# Antibody Fv design against a BolA family regulator

The target is a BolA family transcriptional regulator from a Planctomycetota bacterium.

Target sequence, whose residues are cited without a chain prefix: MENQDIAKIITDAISGASCEVTDLTGTADHWGVKVVWSGFAELPLIQQHKKVMEAVRPYMTDGTNEIHAVQISTFSEND

Starting Fv, with heavy chain (HC) and light chain (LC) each numbered sequentially: VH: QVQLQQSGPGLVKPSQTLSLTCTVAGGSVGEVNYEESWIRQPAGKGLEWIGRIRRGRRKYYNPSLKSRVTISVDTSKNQFSLRLSSVTAEDTAVYYCAREGLQDFGELIYEQVWGKGTTVTVSS VL: AIRMTQSPSSLSASVGDRVTITCQASQDIDDSLNWYQQKPGKAPKLLIYVASRPQTGVPSRFSGSGFGTDFTFTISSLQPEDIATYYCQQVYSNPYTFGQGTKLEIK

Co-folded model of the target and the binder:
């Protein structure tokens, strides 16, 4: 998988979100994802992270195993 | 790990403003995946959530207290604070600060830490 | 605000007993529920979050379950050190609200 594949998975699952993706280890299986979505302002912190995790879960160990780990950061607005 | 150090007066007169401060050690106030909050508990009674602040910016207050409460952050001192105006005897309680956050790396890792509490008595 | 109703308000049990405490929300809160233990003179300690996940370092005898409006907290085999007051808290929507607490005593 590539950076843009990860970003598309997330932005397809969370309409109106933007996503910035970083390969944390250079191995294309440990990803940093920064997700900006105005709807996060209405969600508790745990539910923000769960929403992103649910989008990638089909590709993790219990799914295709293409993604081994994600480090999630959630923002309700751009800095 | 992260620790919270509470400070502020234990005795406040009616109609005055209660002001409490919580210093974060081993972490940074206003971090991206963290929130700071205040909770209180009258003696022998249950817990009441006062409010929370995210990234030193977005604030949420209990409607029962909203007109009297302010939560703020001072990043230069690594502190967050509670102000409660126009206090009465009904505001006598133990006040707790708390911090929670998430780290994701394979699975969600949830962190939550509480201060030890400050006993505040509102009395003449 | 979402009301959280705990049952029972107090209970006494013997070491080794299975203890069950329930919490009911006035509306659907999905799994956005925490369970806390509070000993006298101390701050609450988080035991369970998202209804069923134990916090790091929490003994395996503590568990939680539920989704929606009905939640259960269980101590599978009561120990002497478990004497405390237990609280549920919804973290689904502001303002976050606690149950009234359950005082647990050892016979």
């Amino acid at each position: 998988m590539e950076n843009q594949d990860i970003a598309k998975i997330i932005t397809d699952a969370i309409s109106g979100a933007s996503c910035e993706v970083t390969d944390l280890t250079g191995t294309a299986d440990h990803w940093g994802v920064k997700v900006v979505w105005s709807g996060f302002a209405e969600l508790p912190l745990i539910q923000q992270h769960k929403k992103v995790m649910e989008a990638v879960r089909p590709y993790m160990t219990d799914g295709t195993n293409e993604i081994h780990a994600v480090q999630i950061s959630t923002f309700s607005e751009n800095d | 790990q992260v620790q919270l150090q509470q400070s502020g007066p234990g005795l406040v007169k009616p109609s005055q403003t209660l002001s409490l401060t919580c210093t974060v050690a081993g972490g940074s106030v206003g971090e991206v995946n963290y929130e700071e909050s205040w909770i209180r508990q009258p003696a022998g009674k249950g817990l009441e959530w006062i409010g929370r602040i995210r990234r030193g910016r977005r604030k949420y207050y209990n409607p029962s207290l909203k007109s009297r409460v302010t939560i703020s952050v001072d990043t230069s001192k690594n502190q967050f604070s509670l102000r409660l105006s126009s206090v009465t005897a009904e505001d006598t309680a133990v006040y707790y600060c708390a911090r929670e956050g998430l780290q994701d790396f394979g699975e969600l890792i949830y962190e939550q830490v509480w201060g030890k509490g400050t006993t505040v008595t509102v009395s003449s | 605000a979402i009301r959280m109703t705990q049952s029972p308000s107090s209970l006494s049990a013997s070491v080794g007993d299975r203890v069950t405490i329930t919490c009911q929300a006035s509306q659907d809160i999905d799994d956005s529920l925490n369970w806390y233990q509070q000993k006298p003179g101390k701050a609450p300690k988080l035991l369970i979050y998202v209804a069923s996940r134990p916090q790091t370092g929490v003994p395996s005898r503590f568990s939680g379950s539920g989704f929606g409006t009905d939640f259960t907290f269980t101590i599978s085999s009561l120990q002497p050190e478990d004497i405390a007051t237990y609280y549920c808290q919804q973290v689904y929507s502001n303002p976050y609200t606690f149950g009234q607490g359950t005082k647990l005593e050892i016979k």

All structures and effects on binding described here are computed predictions, not measurements.

1. HC Y34->I + HC Y110->L leaves predicted affinity about the same as in the starting design, which is retained. Old and new side chains alike only graze the target, HC 34 at L45 and HC 110 at I46. Nearby, HC R54 trades hydrogen bonds with Q48 and the T74 backbone for bonds to the backbone of F40 and L43.

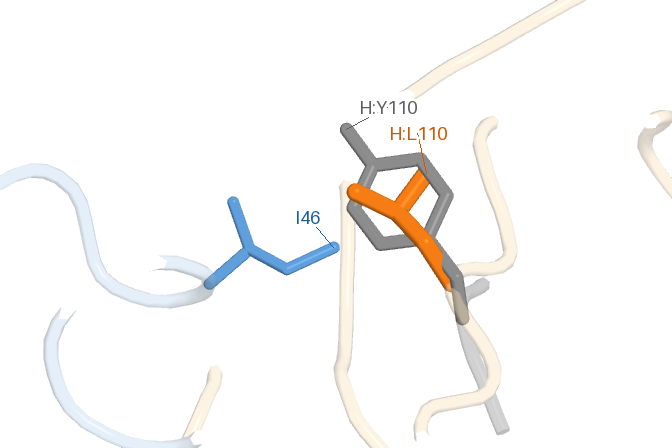
HC Y110->L beside target I46, with the old side chain in gray, the new one in orange and target residues in blue. Here and below, any dashes link polar atoms that lie close in one sampled model; the description keeps to bonds found in a majority of the models.

2. HC N33->Y + HC R55->Y + LC D31->Q gives far lower predicted affinity and is dropped. The original residues all make polar contacts: HC N33 (CDR-H1) hydrogen-bonds to H49 and the I72 backbone, HC R55 (CDR-H2) pairs with D79, and LC D31 (CDR-L1) engages Q47 and K50. The variant cannot be placed reliably on the target, so its contacts are unknown.

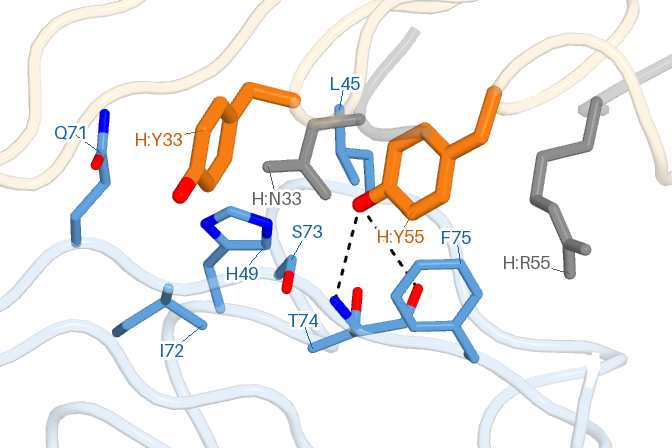
HC N33->Y + HC R55->Y with target H49, I72, S73 and F75.

3. With HC V32->T + HC R55->F + HC R57->S, predicted affinity is lower, and the starting design stays. HC V32 and HC R55 rest against F75, and both arginines form salt bridges with D79. The threonine only brushes S73, the serine only brushes S76, and the phenylalanine finds no stable partner. Losing nonpolar contact and charge pairing together probably weakens the hold on the target's C-terminal end.

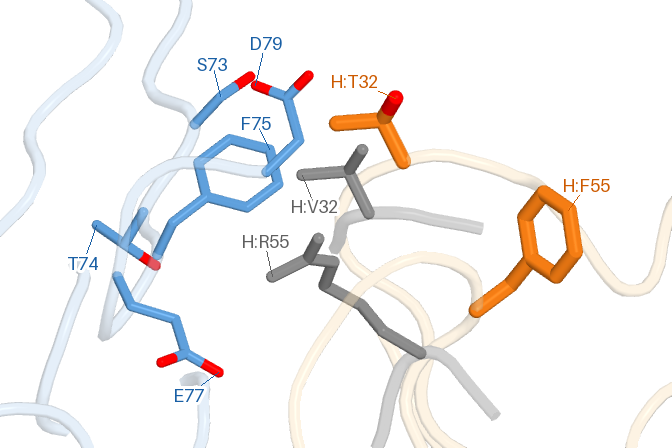
HC V32->T + HC R55->F near target S73, F75 and D79.

4. HC R55->H + LC V91->D raises predicted affinity and becomes the best design so far. The histidine stays against F75 but gives up the D79 salt bridge, which HC R57 still supplies. In CDR-L3, the aspartate packs against P44, which the valine hardly reached. HC R54 also switches to the F40 and L43 backbone and contacts L45, although a similar switch brings no gain in variant 1. The two substitutions cannot be credited separately.

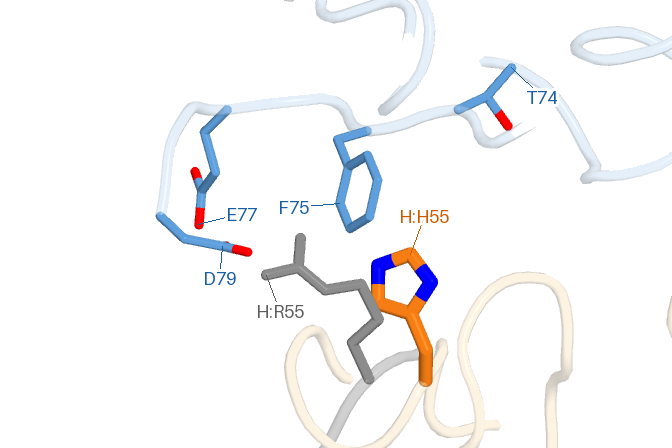
HC R55->H with target T74, F75, E77 and D79.

5. Predicted affinity is lower for HC L102->F + HC G106->A, both in CDR-H3, and neither is kept. The phenylalanine meets the same helix residues as the leucine (L45, I46 and H49), while the alanine, like the glycine, only skims the region around H68 and A69. HC L108 loses its contact with K50, so the larger ring may be nudging the loop out of place.

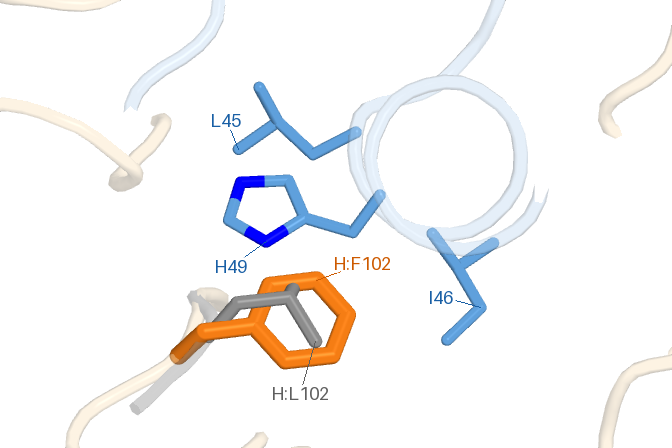
HC L102->F against target L45, I46 and H49.

6. HC R54->K + HC R58->V + HC G106->N lowers predicted affinity and is discarded. HC R54 bonds to the F40 and L43 backbone and lies against L45, whereas lysine, with fewer hydrogen-bond donors, bonds only to Q48. Valine at HC 58 loses both the A41 contact and the E77 salt bridge, and the asparagine remains peripheral. The CDR-H2 losses are the likely cause.

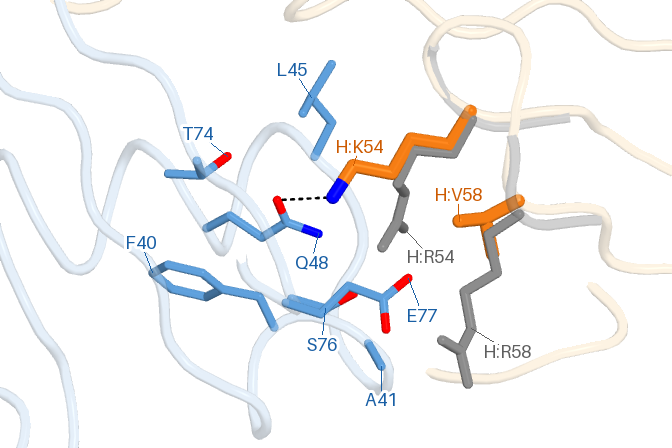
HC R54->K + HC R58->V with target F40, A41, L45, Q48 and E77.

7. HC D104->S makes no appreciable difference to predicted affinity, so variant 4 remains the best design so far. Serine preserves the aspartate's hydrogen bond to H49 and its packing against I72, and adds a bond to the I72 backbone. A negative charge appears unnecessary here.

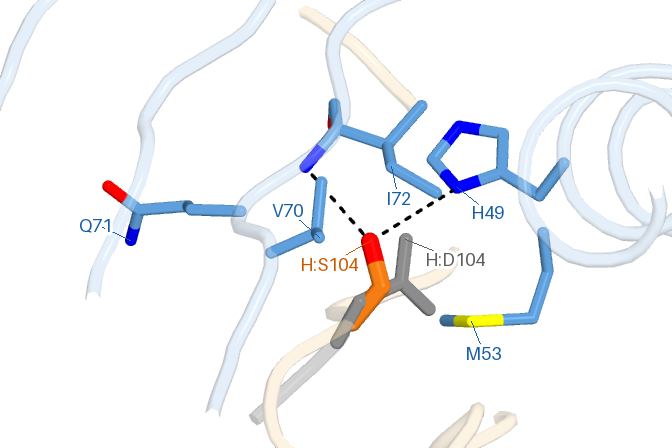
HC D104->S among target H49, V70, Q71 and I72.

8. For HC G106->K, predicted affinity is higher, and the lysine is carried forward. Like the glycine, it makes only glancing contact with M60, H68 and A69. Elsewhere, HC N33 comes against S73 and HC F105 makes a main-chain hydrogen bond with V70. Both also appear in variant 6, so although the gain belongs to this substitution, the contacts do not clearly explain it.

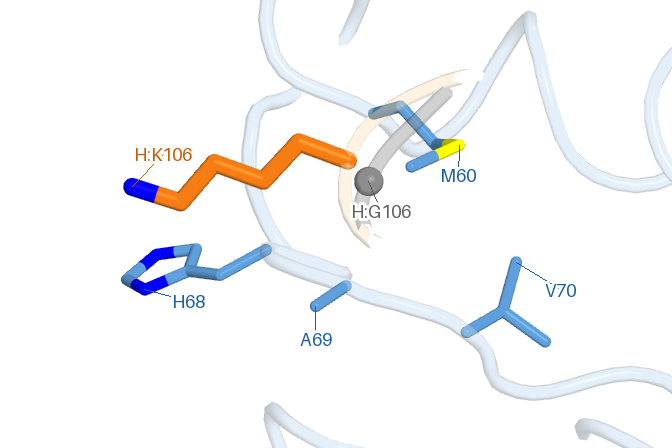
HC G106->K near target M60, H68, A69 and V70.

9. HC R54->S + HC L102->F comes out with lower predicted affinity than variant 8 and is not kept. Serine seems too short to replace the arginine at F40, L43 and L45, and makes no lasting contact. The phenylalanine still covers L45, I46 and H49, but HC L108 leaves K50 and M53, echoing variant 5, and LC D31 loses its bond to Q47. New CDR-H2 packing at P44, L45 and F75 apparently does not compensate.

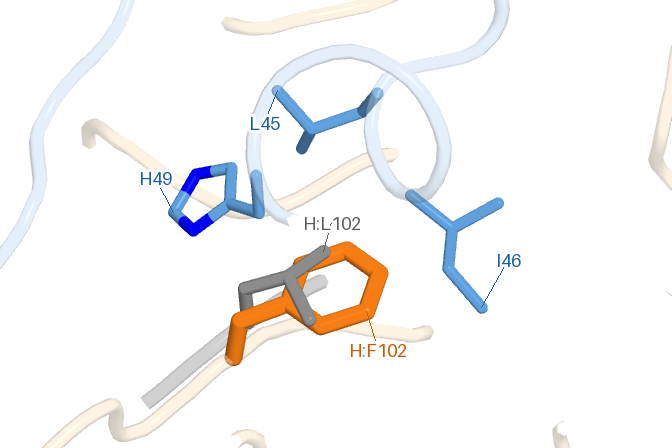
HC L102->F beside target L45, I46 and H49.

10. HC L102->V + HC D104->S + HC F105->G yields higher predicted affinity and is the new best design so far. The smaller valine retains L45, I46 and H49. The serine drops the H49 bond and instead hydrogen-bonds along the target's strand, to the V70 and I72 backbone and, through its own backbone, to Q71. Glycine gives up packing against H30 and A69 but keeps the main-chain bond to V70. Since the serine alone is neutral in variant 7, the smaller neighbors may be letting the loop settle along the strand.

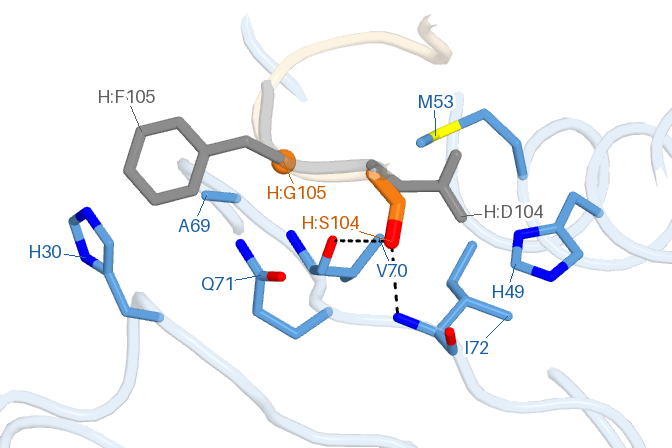
HC D104->S + HC F105->G with target H30, H49, A69, V70, Q71 and I72.

11. Under HC R54->I + HC E107->V + HC L108->T, predicted affinity is lower, and variant 10 stands. Isoleucine still touches L45, but its side chain cannot hydrogen-bond to F40 or L43. Threonine only grazes I46 and M53, where leucine packed against H49, K50 and M53, and HC 107 has little contact either way. HC S104 also loses its three strand hydrogen bonds, so the cost is probably spread over both loops.

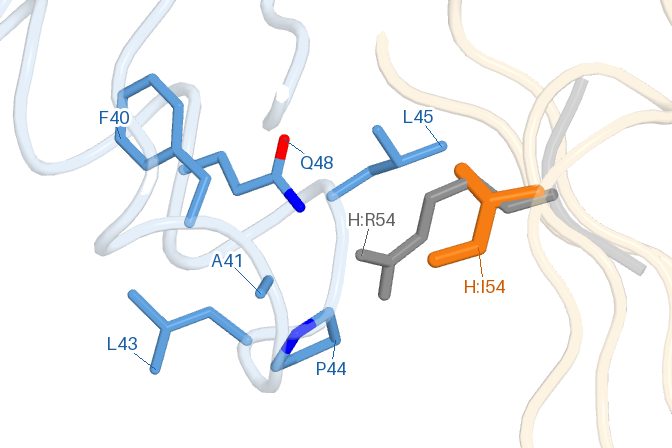
HC R54->I near target F40, L43, L45 and Q48.

12. HC R57->K + HC Y60->M leaves predicted affinity essentially unchanged and is not adopted. Lysine keeps the charge but not the D79 salt bridge, and methionine exchanges a hydrogen bond to the A41 backbone for packing against E42. HC R52 now bonds to that backbone, while HC N33 and HC E35 regain contact with S73 and L45, which may offset the losses.

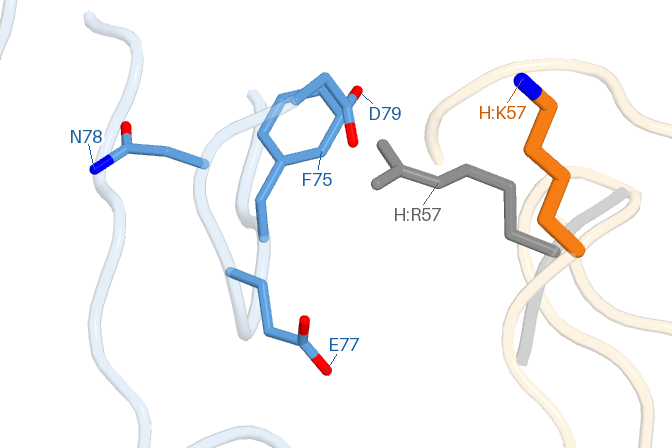
HC R57->K near target F75, E77 and D79.

13. Predicted affinity is lower with HC V32->I + HC S104->N + LC D31->N, so all three are set aside. Isoleucine rests on F75 as valine did. Asparagine at HC 104 keeps the bonds to Q71 and I72 but swaps V70 for H49. LC N31 still bonds to Q47 but, being neutral, cannot form the K50 salt bridge, and LC R53 also leaves K50. The weaker hold on this lysine is a plausible cause.

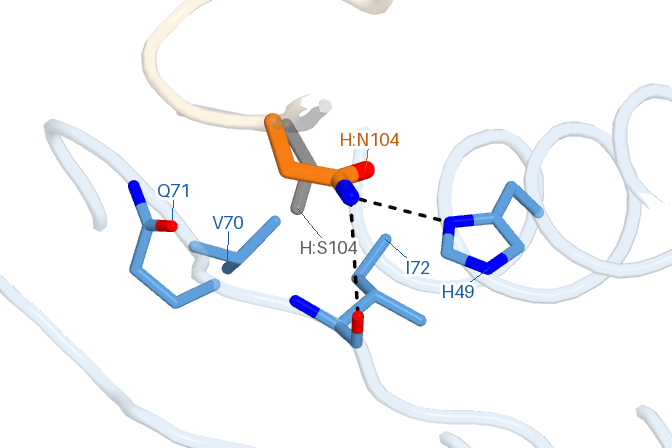
HC S104->N with target H49, V70, Q71 and I72.

14. LC S32->T has about the same predicted affinity as variant 10, and the serine stays. Its hydrogen bond to Q47 gives way to packing by the threonine against the same residue. Either kind of contact seems adequate at this CDR-L1 position.

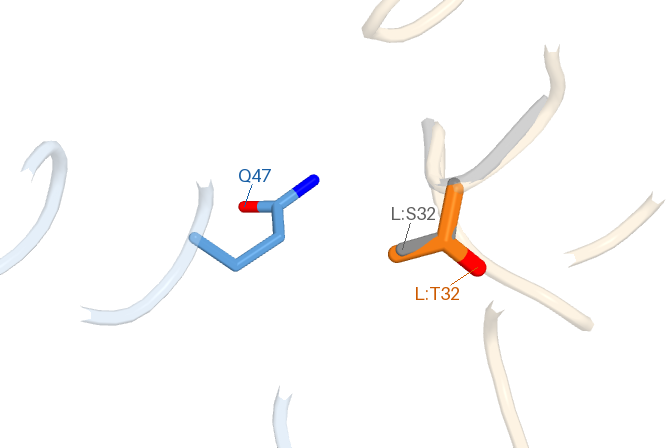
LC S32->T beside target Q47.

15. HC G105->L + HC Y110->F + LC D31->S results in lower predicted affinity and is dropped. The leucine keeps the main-chain bond to V70 and adds contact with A69, but HC S104 loses its bonds to V70 and Q71 and turns to H49. Phenylalanine lies against I46 just as tyrosine did. LC S31 hardly reaches Q47 or K50, forfeiting a hydrogen bond and a salt bridge. Bulk at HC 105 and the missing LC charge may both contribute.

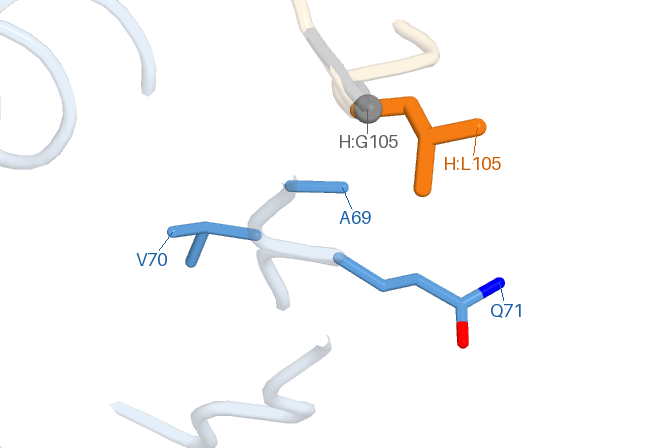
HC G105->L along target A69, V70 and Q71.

16. With HC N33->Y + HC Y60->E + HC L108->V, predicted affinity is far lower, and the variant is discarded. Tyrosine touches S73 but loses the asparagine's hydrogen bonds to H49 and I72. Glutamate loses the A41 backbone bond and sits near the like-charged E42, and valine no longer reaches K50. The HC R54 bond to F40 and the HC S104 bond to V70 also go. HC N33->Y is shared with variant 2, which makes it a suspect, though it is never tested alone.

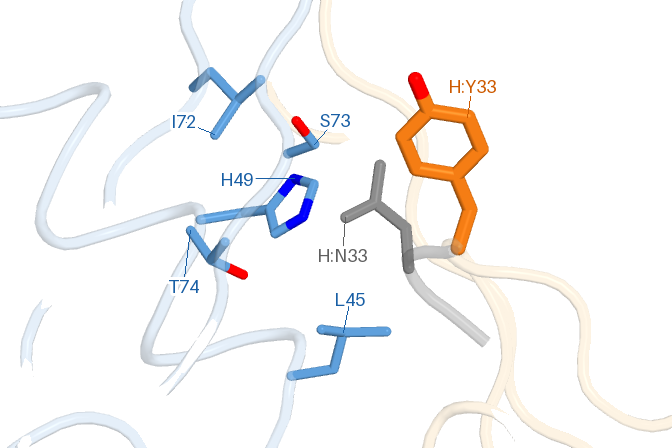
HC N33->Y with target H49, I72, S73 and T74.

17. HC N33->R + HC R57->N + HC E107->W lowers predicted affinity and is not kept. Arginine at HC 33 bonds to the I72 backbone and S73 but no longer engages H49. HC N57 loses the D79 salt bridge, and tryptophan, like glutamate, only brushes M53. Because variant 12 tolerates losing that salt bridge, the missing H49 contact is the more likely explanation.

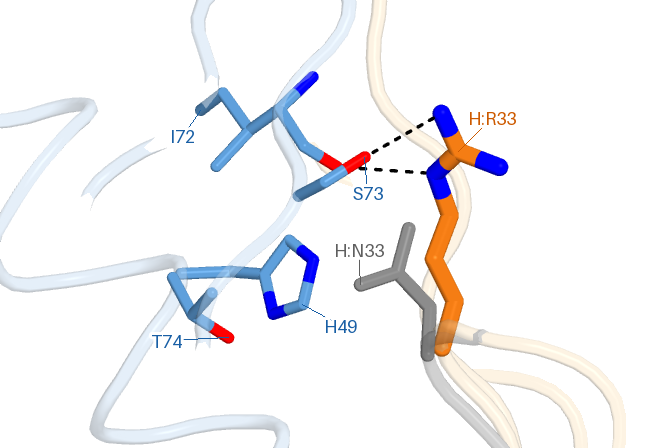
HC N33->R with target H49, I72, S73 and T74.

The best design overall is variant 10, which carries HC R55->H + HC L102->V + HC D104->S + HC F105->G + HC G106->K + LC V91->D. Its interface is modelled with confidence, and its predicted affinity is far higher than that of the starting design.

Final sequence: VH: QVQLQQSGPGLVKPSQTLSLTCTVAGGSVGEVNYEESWIRQPAGKGLEWIGRIRHGRRKYYNPSLKSRVTISVDTSKNQFSLRLSSVTAEDTAVYYCAREGVQSGKELIYEQVWGKGTTVTVSS VL: AIRMTQSPSSLSASVGDRVTITCQASQDIDDSLNWYQQKPGKAPKLLIYVASRPQTGVPSRFSGSGFGTDFTFTISSLQPEDIATYYCQQDYSNPYTFGQGTKLEIK

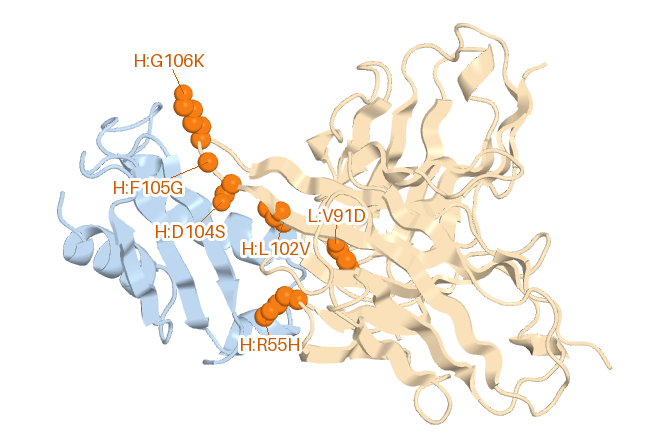
The final complex, with the target in pale blue, the binder in pale orange and side chains that differ from the start as orange spheres.

On the target's helix from L45 to M53, the predictions favor aliphatic side chains of moderate size at HC 102 and HC 108, with LC Y49, LC V50 and HC Y110 around I46. At its polar edge they favor aspartate at LC 31, which serves both Q47 and K50, and serine or threonine at LC 32. Along the V70 to I72 strand, they favor serine at HC 104 and glycine at HC 105 for close backbone hydrogen bonding, followed by lysine at HC 106. Asparagine at HC 33 links helix and strand through H49 and I72.

In CDR-H2, the predictions favor arginine at HC 54 for the F40 and L43 backbone and at HC 58 for E77. HC V32 and HC H55 cover F75, and LC D91 meets P44. The D79 salt bridge and the HC Y60 bond to A41 appear replaceable.

The predictions argue against large residues at HC 33, phenylalanine at HC 102, shortening HC L108, replacing HC R54 and neutralizing LC D31. Each of these is tested only alongside other substitutions, so the cautions are inferences from recurring patterns.